Q: What surface of the target does this antibody Fv cover?

Target sequence: MTPPPPEATVHFNDHPLPCPEGLTLAALLEQQGVNPARVATALNARFVPREARAQTPLRAGDVVVTFEAIVGG

Starting binder: VH: QVQLQESGAGLVKPSETLSLTCGVAGGSISNSYNSWIRQPPGKGLEWIGEIESSGSTDYNPSLKSRVTISVDTSKSQFSLKLSSVTAADTAVYYCARVAFSAPTLTAKYYWGQGTLVTVSS VL: DIQMTQSPSILSASVGDRVTITCRASQSIGKRLAWYQQKPGKAPTLVIYDASKLQSGVPSRFSGTESGTEFTLTISSLQPDDFATYYCQQYYSDSLTFGQGTKLEIK

Folding the sequences together gives this model.
């Protein structure tokens, strides 16, 4: 396996991904094929509501976690 | 102990608007997805729609033209309005909620007990 | 809309039996499938999520599997408490859909 990349990264559900300048939470979800209506998102252990994702910039070292919006049990 | 409770009129006349409120006792509605599901007597479950606590909605396309779901975080309530009802809208209506905790990365799931709404003259 | 087709509609079985309920999605939904149990007069309760993961408090005799667009709920040794109606539900799309249900009743 190659050594760690020199470029900036974010963590998406424990997967390191590139963090280019200008990356937003909404763009990250789109790139990962995530249906935005079917997940809740946390950025650095803070909830980010769906309509705020496009205005939420990501930075190197950020931790993004998704969890499924399943109808309750 | 968190509980959901549906409330509203159990009898609605055809062409009128069905209106239900789901109250959340023992907890807050923030950081949540809130849903309405219905079940005609003796039949299967149908998802009506949902609202994220911040106001974003998604609706069942077959009902979308008649459905409004809203949330009032200050009252820990969310509501359903279904316009222009017919006998086909007679069903048990359930509210349901998924509450998220970002610091602990957990979700908790709740259903109300359901309330029968009959559409009849 | 993504259609979820359950089979069988009614399943008769005895305590101790291994039972299998199948749900087919009309298109690929990945692992975004849940199984619910519903008893008469009660709200549904979540049994399986993410196609195969047990919800907290659900007995280990319940399991879920998937292959392509077919999803299976299995109860390895049926208990009296397991007689209920079971629904699958996809949560892949913006519009959630349930299967039509499988009534599991005592033979």
């Amino acid at each position: 396996m190659t050594p760690p990349p020199p470029e900036a990264t974010v963590h998406f559900n424990d997967h390191p991904l590139p963090c280019p300048e200008g990356l937003t939470l909404a763009a990250l979800l789109e790139q990962q094929g995530v249906n935005p209506a079917r997940v809740a998102t946390a950025l650095n252990a803070r909830f980010v509501p769906r309509e705020a994702r496009a205005q939420t910039p990501l930075r190197a070292g950020d931790v993004v976690v998704t969890f499924e919006a399943i109808v309750g049990g | 102990q968190v509980q959901l409770q549906e409330s509203g009129a159990g009898l609605v006349k055809p062409s009128e608007t069905l209106s239900l409120t789901c109250g959340v006792a023992g907890g807050s509605i923030s950081n949540s997805y809130n849903s309405w599901i219905r079940q005609p007597p003796g039949k299967g479950l149908e998802w009506i729609g949902e609202i994220e606590s911040s106001g974003s909605t998604d609706y069942n396309p077959s009902l979308k033209s008649r459905v409004t779901i809203s949330v009032d975080t200050s009252k820990s309530q969310f509501s359903l309005k279904l316009s222009s009802v017919t006998a086909a809208d007679t069903a048990v209506y359930y509210c349901a909620r998924v509450a998220f905790s970002a610091p602990t990365l957990t979700a908790k799931y709740y259903w109300g007990q359901g309330t029968l709404v009959t559409v009849s003259s | 809309d993504i259609q979820m087709t359950q089979s069988p509609s009614i399943l008769s079985a005895s305590v101790g039996d291994r039972v299998t309920i199948t749900c087919r999605a009309s298109q690929s939904i990945g692992k975004r499938l849940a199984w619910y149990q519903q008893k008469p007069g009660k709200a549904p309760t979540l049994v399986i999520y993410d196609a195969s993961k047990l919800q907290s408090g659900v007995p280990s005799r319940f399991s879920g599997t998937e292959s392509g667009t077919e999803f299976t709920l299995t109860i390895s040794s049926l208990q009296p408490d397991d007689f209920a109606t079971y629904y699958c539900q996809q949560y892949y799309s913006d519009s959630l859909t349930f299967g039509q249900g499988t009534k599991l009743e005592i033979k």

A: It covers a largely hydrophobic patch, its charged rim and the C-terminal tail of the sulfur carrier protein ThiS from Betaproteobacteria. All structures and binding effects here are computed predictions, not experimental findings. H: and L: mark the binder's heavy and light chains, target residues have no prefix, and numbering is sequential along each chain.

Q: What comes of H:p.Tyr33Met, H:p.Ser35Phe and H:p.Ser54Gly?

A: H:Tyr33 hydrogen-bonds to the Val39 backbone and touches Ala40 and Ala69, H:Ser35 grazes Val71, and H:Ser54 hydrogen-bonds to Glu51. The modelled interaction gets much stronger, making this candidate the incumbent, the design that subsequent mutations build on. Both hydrogen bonds go, but H:Met33 keeps Ala69 and H:Phe35 covers Ala69, Ile70 and Val71. Burying the hydrophobic tail may explain the gain, though no mutation is isolated.

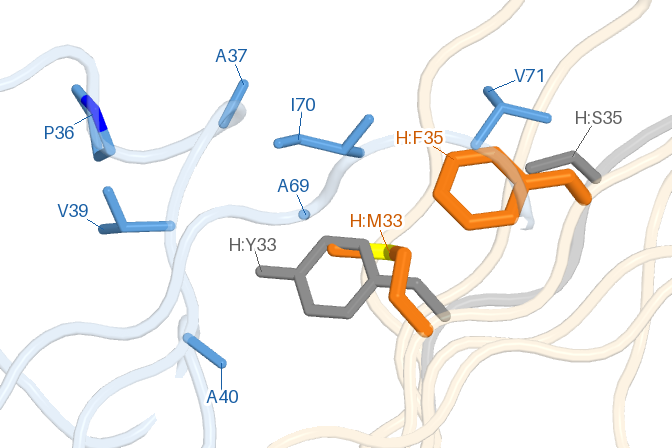
H:p.Tyr33Met and H:p.Ser35Phe near Val39 and Ala69 to Val71, with old side chains gray, new ones orange and target residues blue. Here and below, any dashes link polar atoms that lie close in one sampled model; some don't hold up in repeat predictions, and the text doesn't count them.

Q: And H:p.Gly54Asn with H:p.Val98Trp?

A: H:Gly54 skims Pro49 and Glu51, and H:Val98 skims Ile70. This candidate is far inferior by the score. H:Asn54 hydrogen-bonds to Glu51 and H:Trp98 reaches Ala40 and Phe67 to Ala69, but H:Phe35 loses Ile70, suggesting that the indole crowds the site.

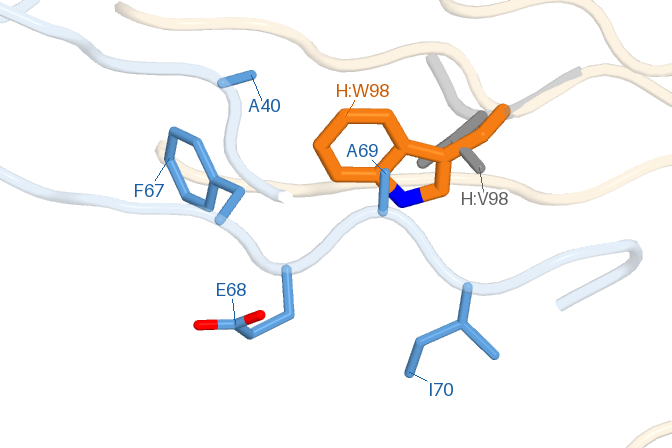
H:p.Val98Trp beside Ala40 and Phe67 to Ile70.

Q: What about H:p.Gly54His and H:p.Tyr109Ile?

A: The glycine lies near Pro49 and Glu51, while H:Tyr109 rests on Gly72 and Gly73. The pair is predicted to be very harmful. H:His54 meets Phe47 and Pro49, and H:Ile109 adds Val71. However, H:Phe35 loses Ile70 and H:Asp58 trades Arg50 for Arg38, so the fit may be disturbed.

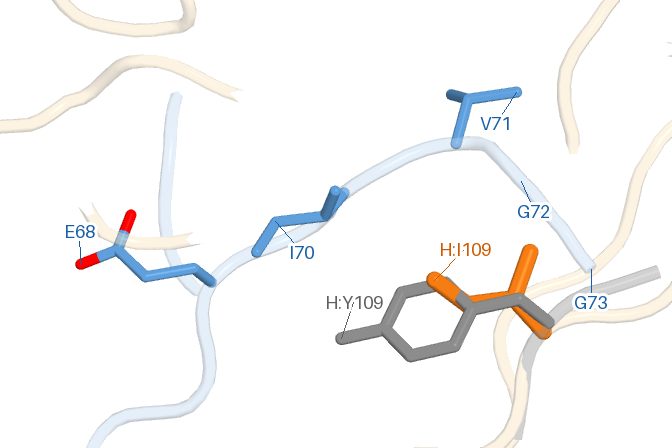
H:p.Tyr109Ile alongside Ile70 to Gly73.

Q: How do H:p.Met33Pro and L:p.Arg32Leu fare?

A: H:Met33 contacts Ala69, and L:Arg32 just reaches Glu68. The modelled interaction gets much weaker. No reliable binding geometry emerges, so contacts cannot explain it, though proline could distort its loop.

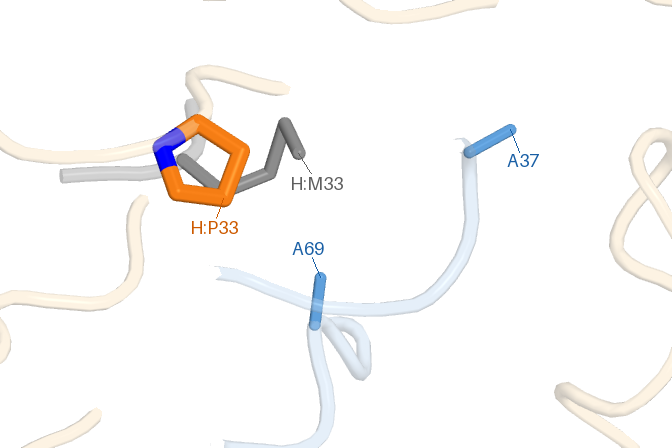
H:p.Met33Pro with Ala37 and Ala69.

Q: Suppose the mutations are H:p.Met33Tyr, H:p.Gly54Ser and H:p.Ala107Ser?

A: H:Met33 touches Ala69, H:Gly54 brushes Pro49 and Glu51, and H:Ala107 has no lasting contact. The set is predicted to be harmless but no help, so the incumbent stays. The hydrogen bonds to Val39 and Glu51 return, and H:Ser107 grazes Phe67. Since two earlier mutations are undone at no apparent cost, H:Phe35 probably supplies the earlier gain.

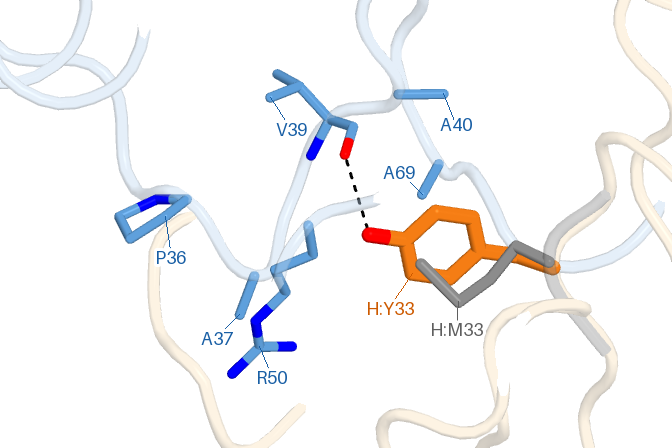
H:p.Met33Tyr near Val39, Ala40 and Ala69.

Q: What follows from H:p.Phe35Trp, H:p.Ser101Tyr and L:p.Tyr91Trp?

A: H:Phe35 spans Ala69 to Val71, H:Ser101 skims Phe67, and L:Tyr91 lies against Ile70. By the score, the candidate is inferior. H:Trp35 keeps the same partners, L:Trp91 adds Arg38 and Glu68, and H:Tyr101 finds no stable partner. The larger rings may fit less comfortably around the tail.

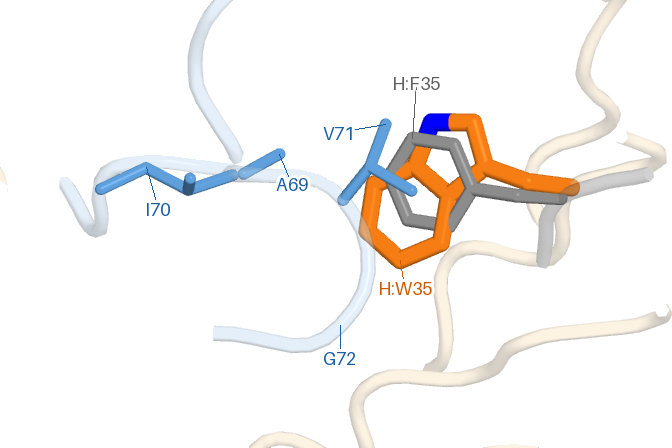
H:p.Phe35Trp beside Ala69 to Gly72.

Q: And H:p.Glu52Met, H:p.Asp58Met and L:p.Ser93Gln?

A: H:Glu52 touches Phe47, bonds to the Arg50 backbone and pairs with Arg53, though it sits near the like-charged Glu51. H:Asp58 pairs with Arg50, and the L:Ser93 backbone bonds to Arg38. The modelled interaction gets weaker. H:Met52 leans on Arg50, while the other two make only glancing contacts. Losing salt bridges to the arginines is a plausible cost.

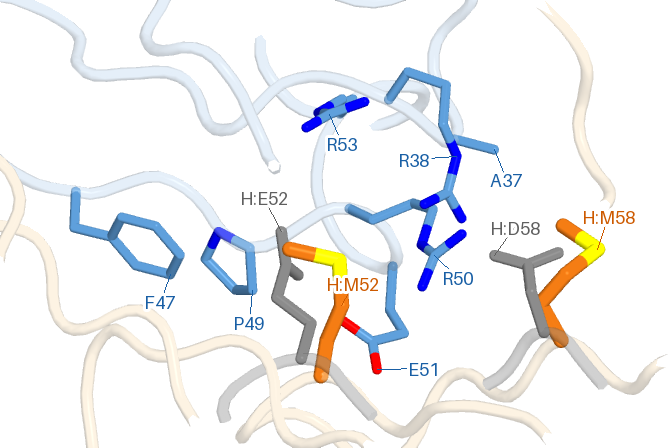
H:p.Glu52Met and H:p.Asp58Met among Arg38, Arg50, Glu51 and Arg53.

Q: What about H:p.Leu105Ile with L:p.Arg32Lys?

A: H:Leu105 contacts Val65, and L:Arg32 only grazes Glu68. This candidate is superior by the score and becomes the incumbent. H:Ile105 covers both Val65 and Phe67, and L:Lys32 forms a salt bridge with Glu68. Either the hydrophobic fit or the charge pairing could be responsible.

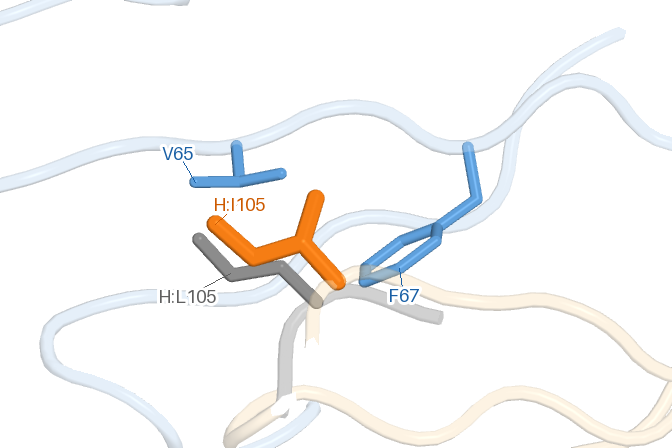
H:p.Leu105Ile with Val65 and Phe67.

Q: How do H:p.Val98Phe and L:p.Tyr91Lys fare?

A: H:Val98 brushes Ile70 and Gly72, and L:Tyr91 rests on Ile70. Together the mutations are predicted to be very harmful. H:Phe98 meets Phe67 to Ala69, and L:Lys91 keeps Ile70 and bonds to the Ala69 backbone. H:Phe100 loses Ala69, again suggesting crowding.

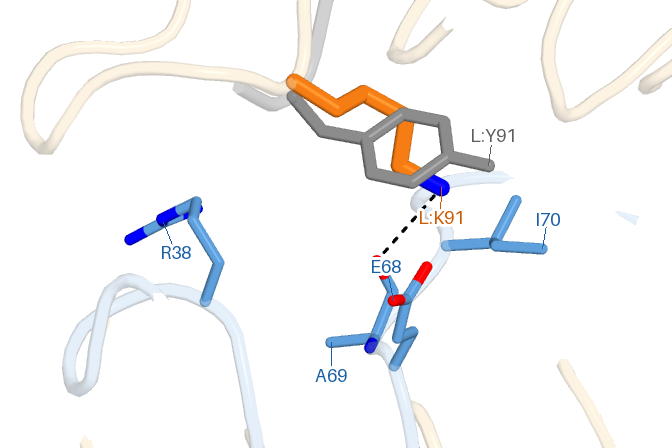
L:p.Tyr91Lys near Arg38 and Glu68 to Ile70.

Q: What if L:p.Tyr91Lys comes with H:p.Ser101Asn instead?

A: The tyrosine sits on Ile70, while H:Ser101 skims Phe47 and Phe67. The score is about level, and the incumbent stands. L:Lys91 retains Ile70, and H:Asn101 grazes Phe67. Lysine seems tolerated, which implicates H:Phe98 in the previous loss.

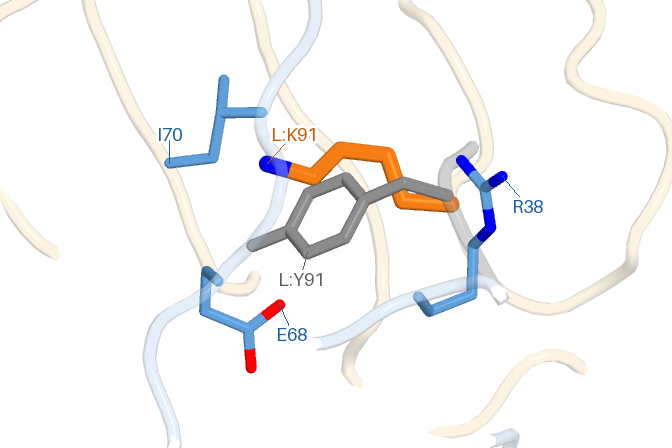
L:p.Tyr91Lys with Arg38, Glu68 and Ile70.

Q: And H:p.Asn31Asp, H:p.Phe100Leu and L:p.Tyr91Pro?

A: H:Asn31 touches Phe47, H:Phe100 spans Ala40, Phe47, Phe67 and Ala69, and L:Tyr91 touches Ile70. The modelled interaction gets far weaker. H:Asp31 and L:Pro91 keep those partners, but H:Leu100 holds only Phe67. Uncovering the hydrophobic patch probably hurts, and proline may also strain its loop.

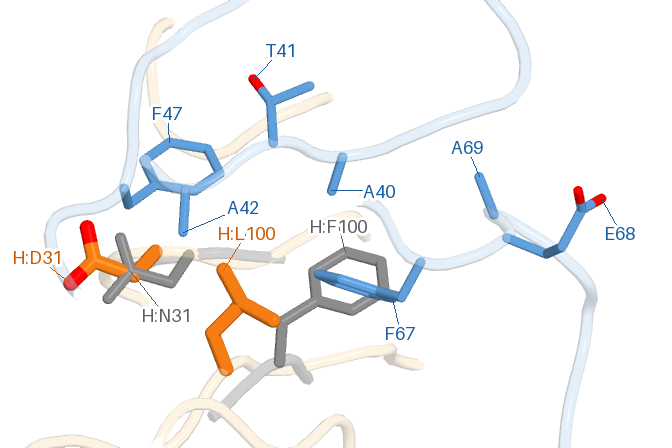
H:p.Phe100Leu and H:p.Asn31Asp near Ala40, Phe47, Phe67 and Ala69.

Q: What comes of H:p.Met33Asp, H:p.Ser56Thr and H:p.Arg97Lys?

A: H:Met33 contacts Ala69, H:Ser56 touches Arg50 and bonds to Glu51, and H:Arg97 brushes Gly72. The result is far inferior by the score. H:Asp33 pairs with Arg50, which H:Asp58 loses; H:Thr56 drops the Glu51 bond; and H:Lys97 still brushes Gly72. The candidate seems to sacrifice useful contacts just to rearrange salt bridges.

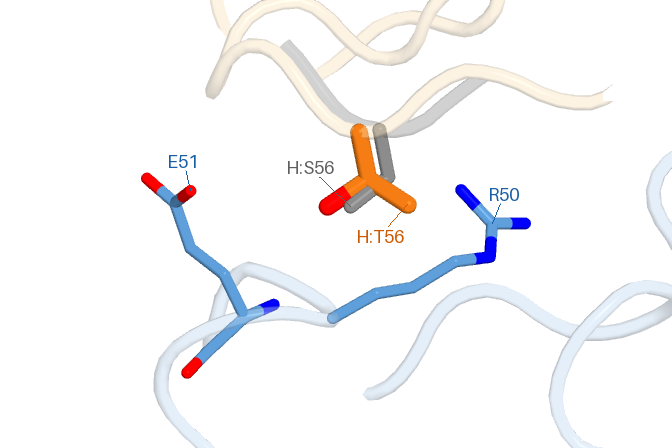
H:p.Ser56Thr beside Arg50 and Glu51.

Q: What about H:p.Asn31Ser, H:p.Phe35Ser and H:p.Gly54Ser?

A: H:Asn31 rests on Phe47, H:Phe35 covers Ala69 and Val71, and H:Gly54 skims Pro49 and Glu51. These mutations are predicted to be very harmful. H:Ser54 bonds to Glu51, but H:Ser31 hardly reaches Phe47 and H:Ser35 keeps only Val71. Lost packing is the likely cause.

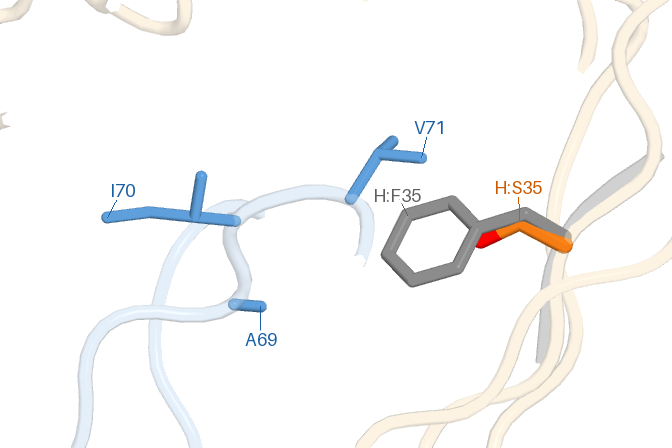
H:p.Phe35Ser with Ala69, Ile70 and Val71.

Q: And H:p.Val98Ala with L:p.Tyr92Lys?

A: H:Val98 grazes Ile70 and Gly72, and the L:Tyr92 backbone bonds to Asn35. The modelled interaction gets stronger, giving a new incumbent. L:Lys92 keeps that bond, and H:Ala98 lightly touches Ala69 and Ile70. Nearby, H:Phe100 gains Glu68, and H:Tyr109 bonds to the Glu68 backbone. Alanine may let the loop settle closer, though the lysine could contribute too.

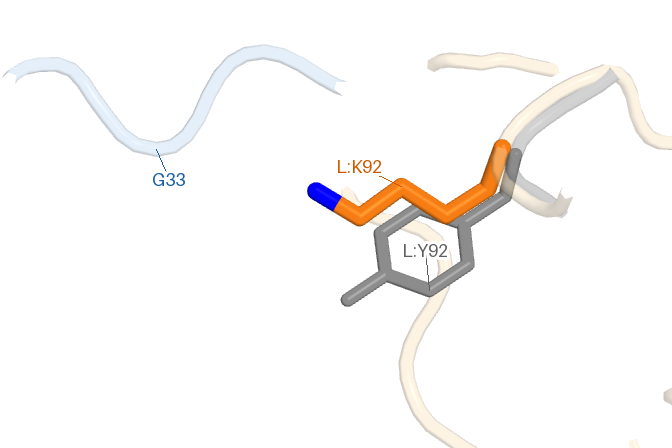
L:p.Tyr92Lys with Gly33.

Q: How do H:p.Phe35Ser and H:p.Glu52Asp fare?

A: H:Phe35 covers Ala69 to Val71, and H:Glu52 bonds to the Arg50 backbone. The score rates this candidate inferior. H:Ser35 scarcely reaches Val71, and H:Asp52 scarcely reaches Arg50, so both may be too short.

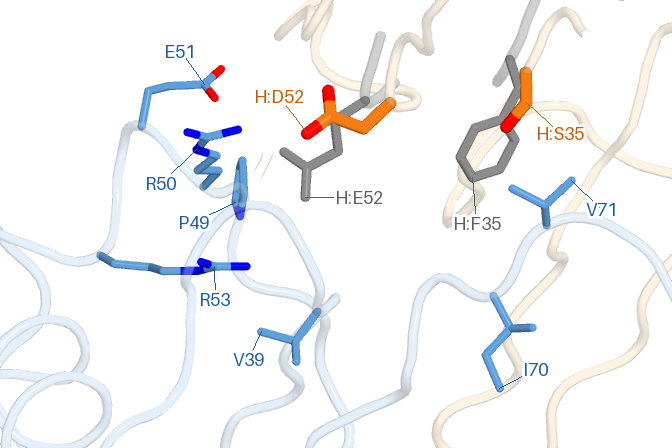
H:p.Glu52Asp and H:p.Phe35Ser near Arg50, Glu51, Ile70 and Val71.

Q: What follows from H:p.Gly54Ser, H:p.Ile105Asp and H:p.Thr106Leu?

A: H:Gly54 brushes Pro49 and Glu51, H:Ile105 covers Val65 and Phe67, and H:Thr106 skims Phe67. The modelled interaction gets much weaker. H:Ser54 bonds to Glu51, H:Asp105 only grazes Phe67, and H:Leu106 makes no lasting contact. A carboxylate probably suits this hydrophobic surface poorly.

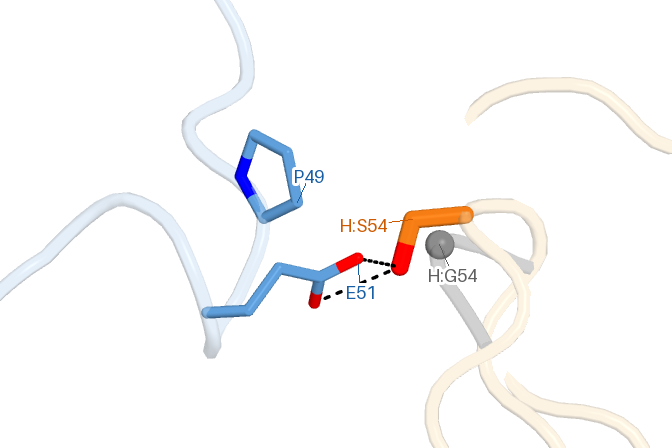
H:p.Gly54Ser beside Pro49 and Glu51.

Q: Which design is best overall?

A: The incumbent carrying H:p.Tyr33Met, H:p.Ser35Phe, H:p.Ser54Gly, H:p.Val98Ala, H:p.Leu105Ile, L:p.Arg32Lys and L:p.Tyr92Lys. It is far superior to the start by the score, and its interface is predicted with moderate confidence.

Final binder: VH: QVQLQESGAGLVKPSETLSLTCGVAGGSISNSMNFWIRQPPGKGLEWIGEIESGGSTDYNPSLKSRVTISVDTSKSQFSLKLSSVTAADTAVYYCARAAFSAPTITAKYYWGQGTLVTVSS VL: DIQMTQSPSILSASVGDRVTITCRASQSIGKKLAWYQQKPGKAPTLVIYDASKLQSGVPSRFSGTESGTEFTLTISSLQPDDFATYYCQQYKSDSLTFGQGTKLEIK

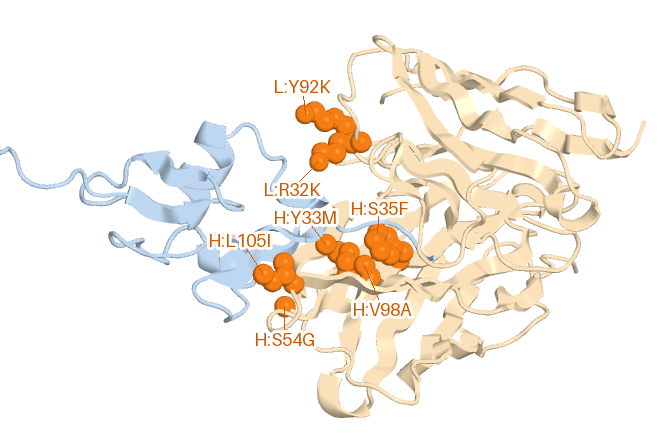
The final complex, with the target pale blue, the binder pale orange and the mutated side chains as orange spheres.

Q: So what does this target want from a binder?

A: The predictions favor hydrophobic walls around the tail's Ile70 and Val71, formed by H:Phe35 with H:Ile37, H:Tyr109, H:Trp111, L:Tyr36 and L:Tyr49. Over the Phe67 patch they favor aromatic H:Phe100 and aliphatic H:Ile105. At the rim they favor complementary charges: H:Glu50 for Arg38, H:Asp58 for Arg50 and L:Lys32 for Glu68, with H:Glu52 long enough to reach the Arg50 backbone.

Because the mutations come in groups, single-position lessons remain inferences. Still, the predictions argue against bulky rings at H:98, serine at H:35, a smaller side chain at H:100 and an acid at H:33 or H:105. Added contacts seem to offer little when they displace existing packing.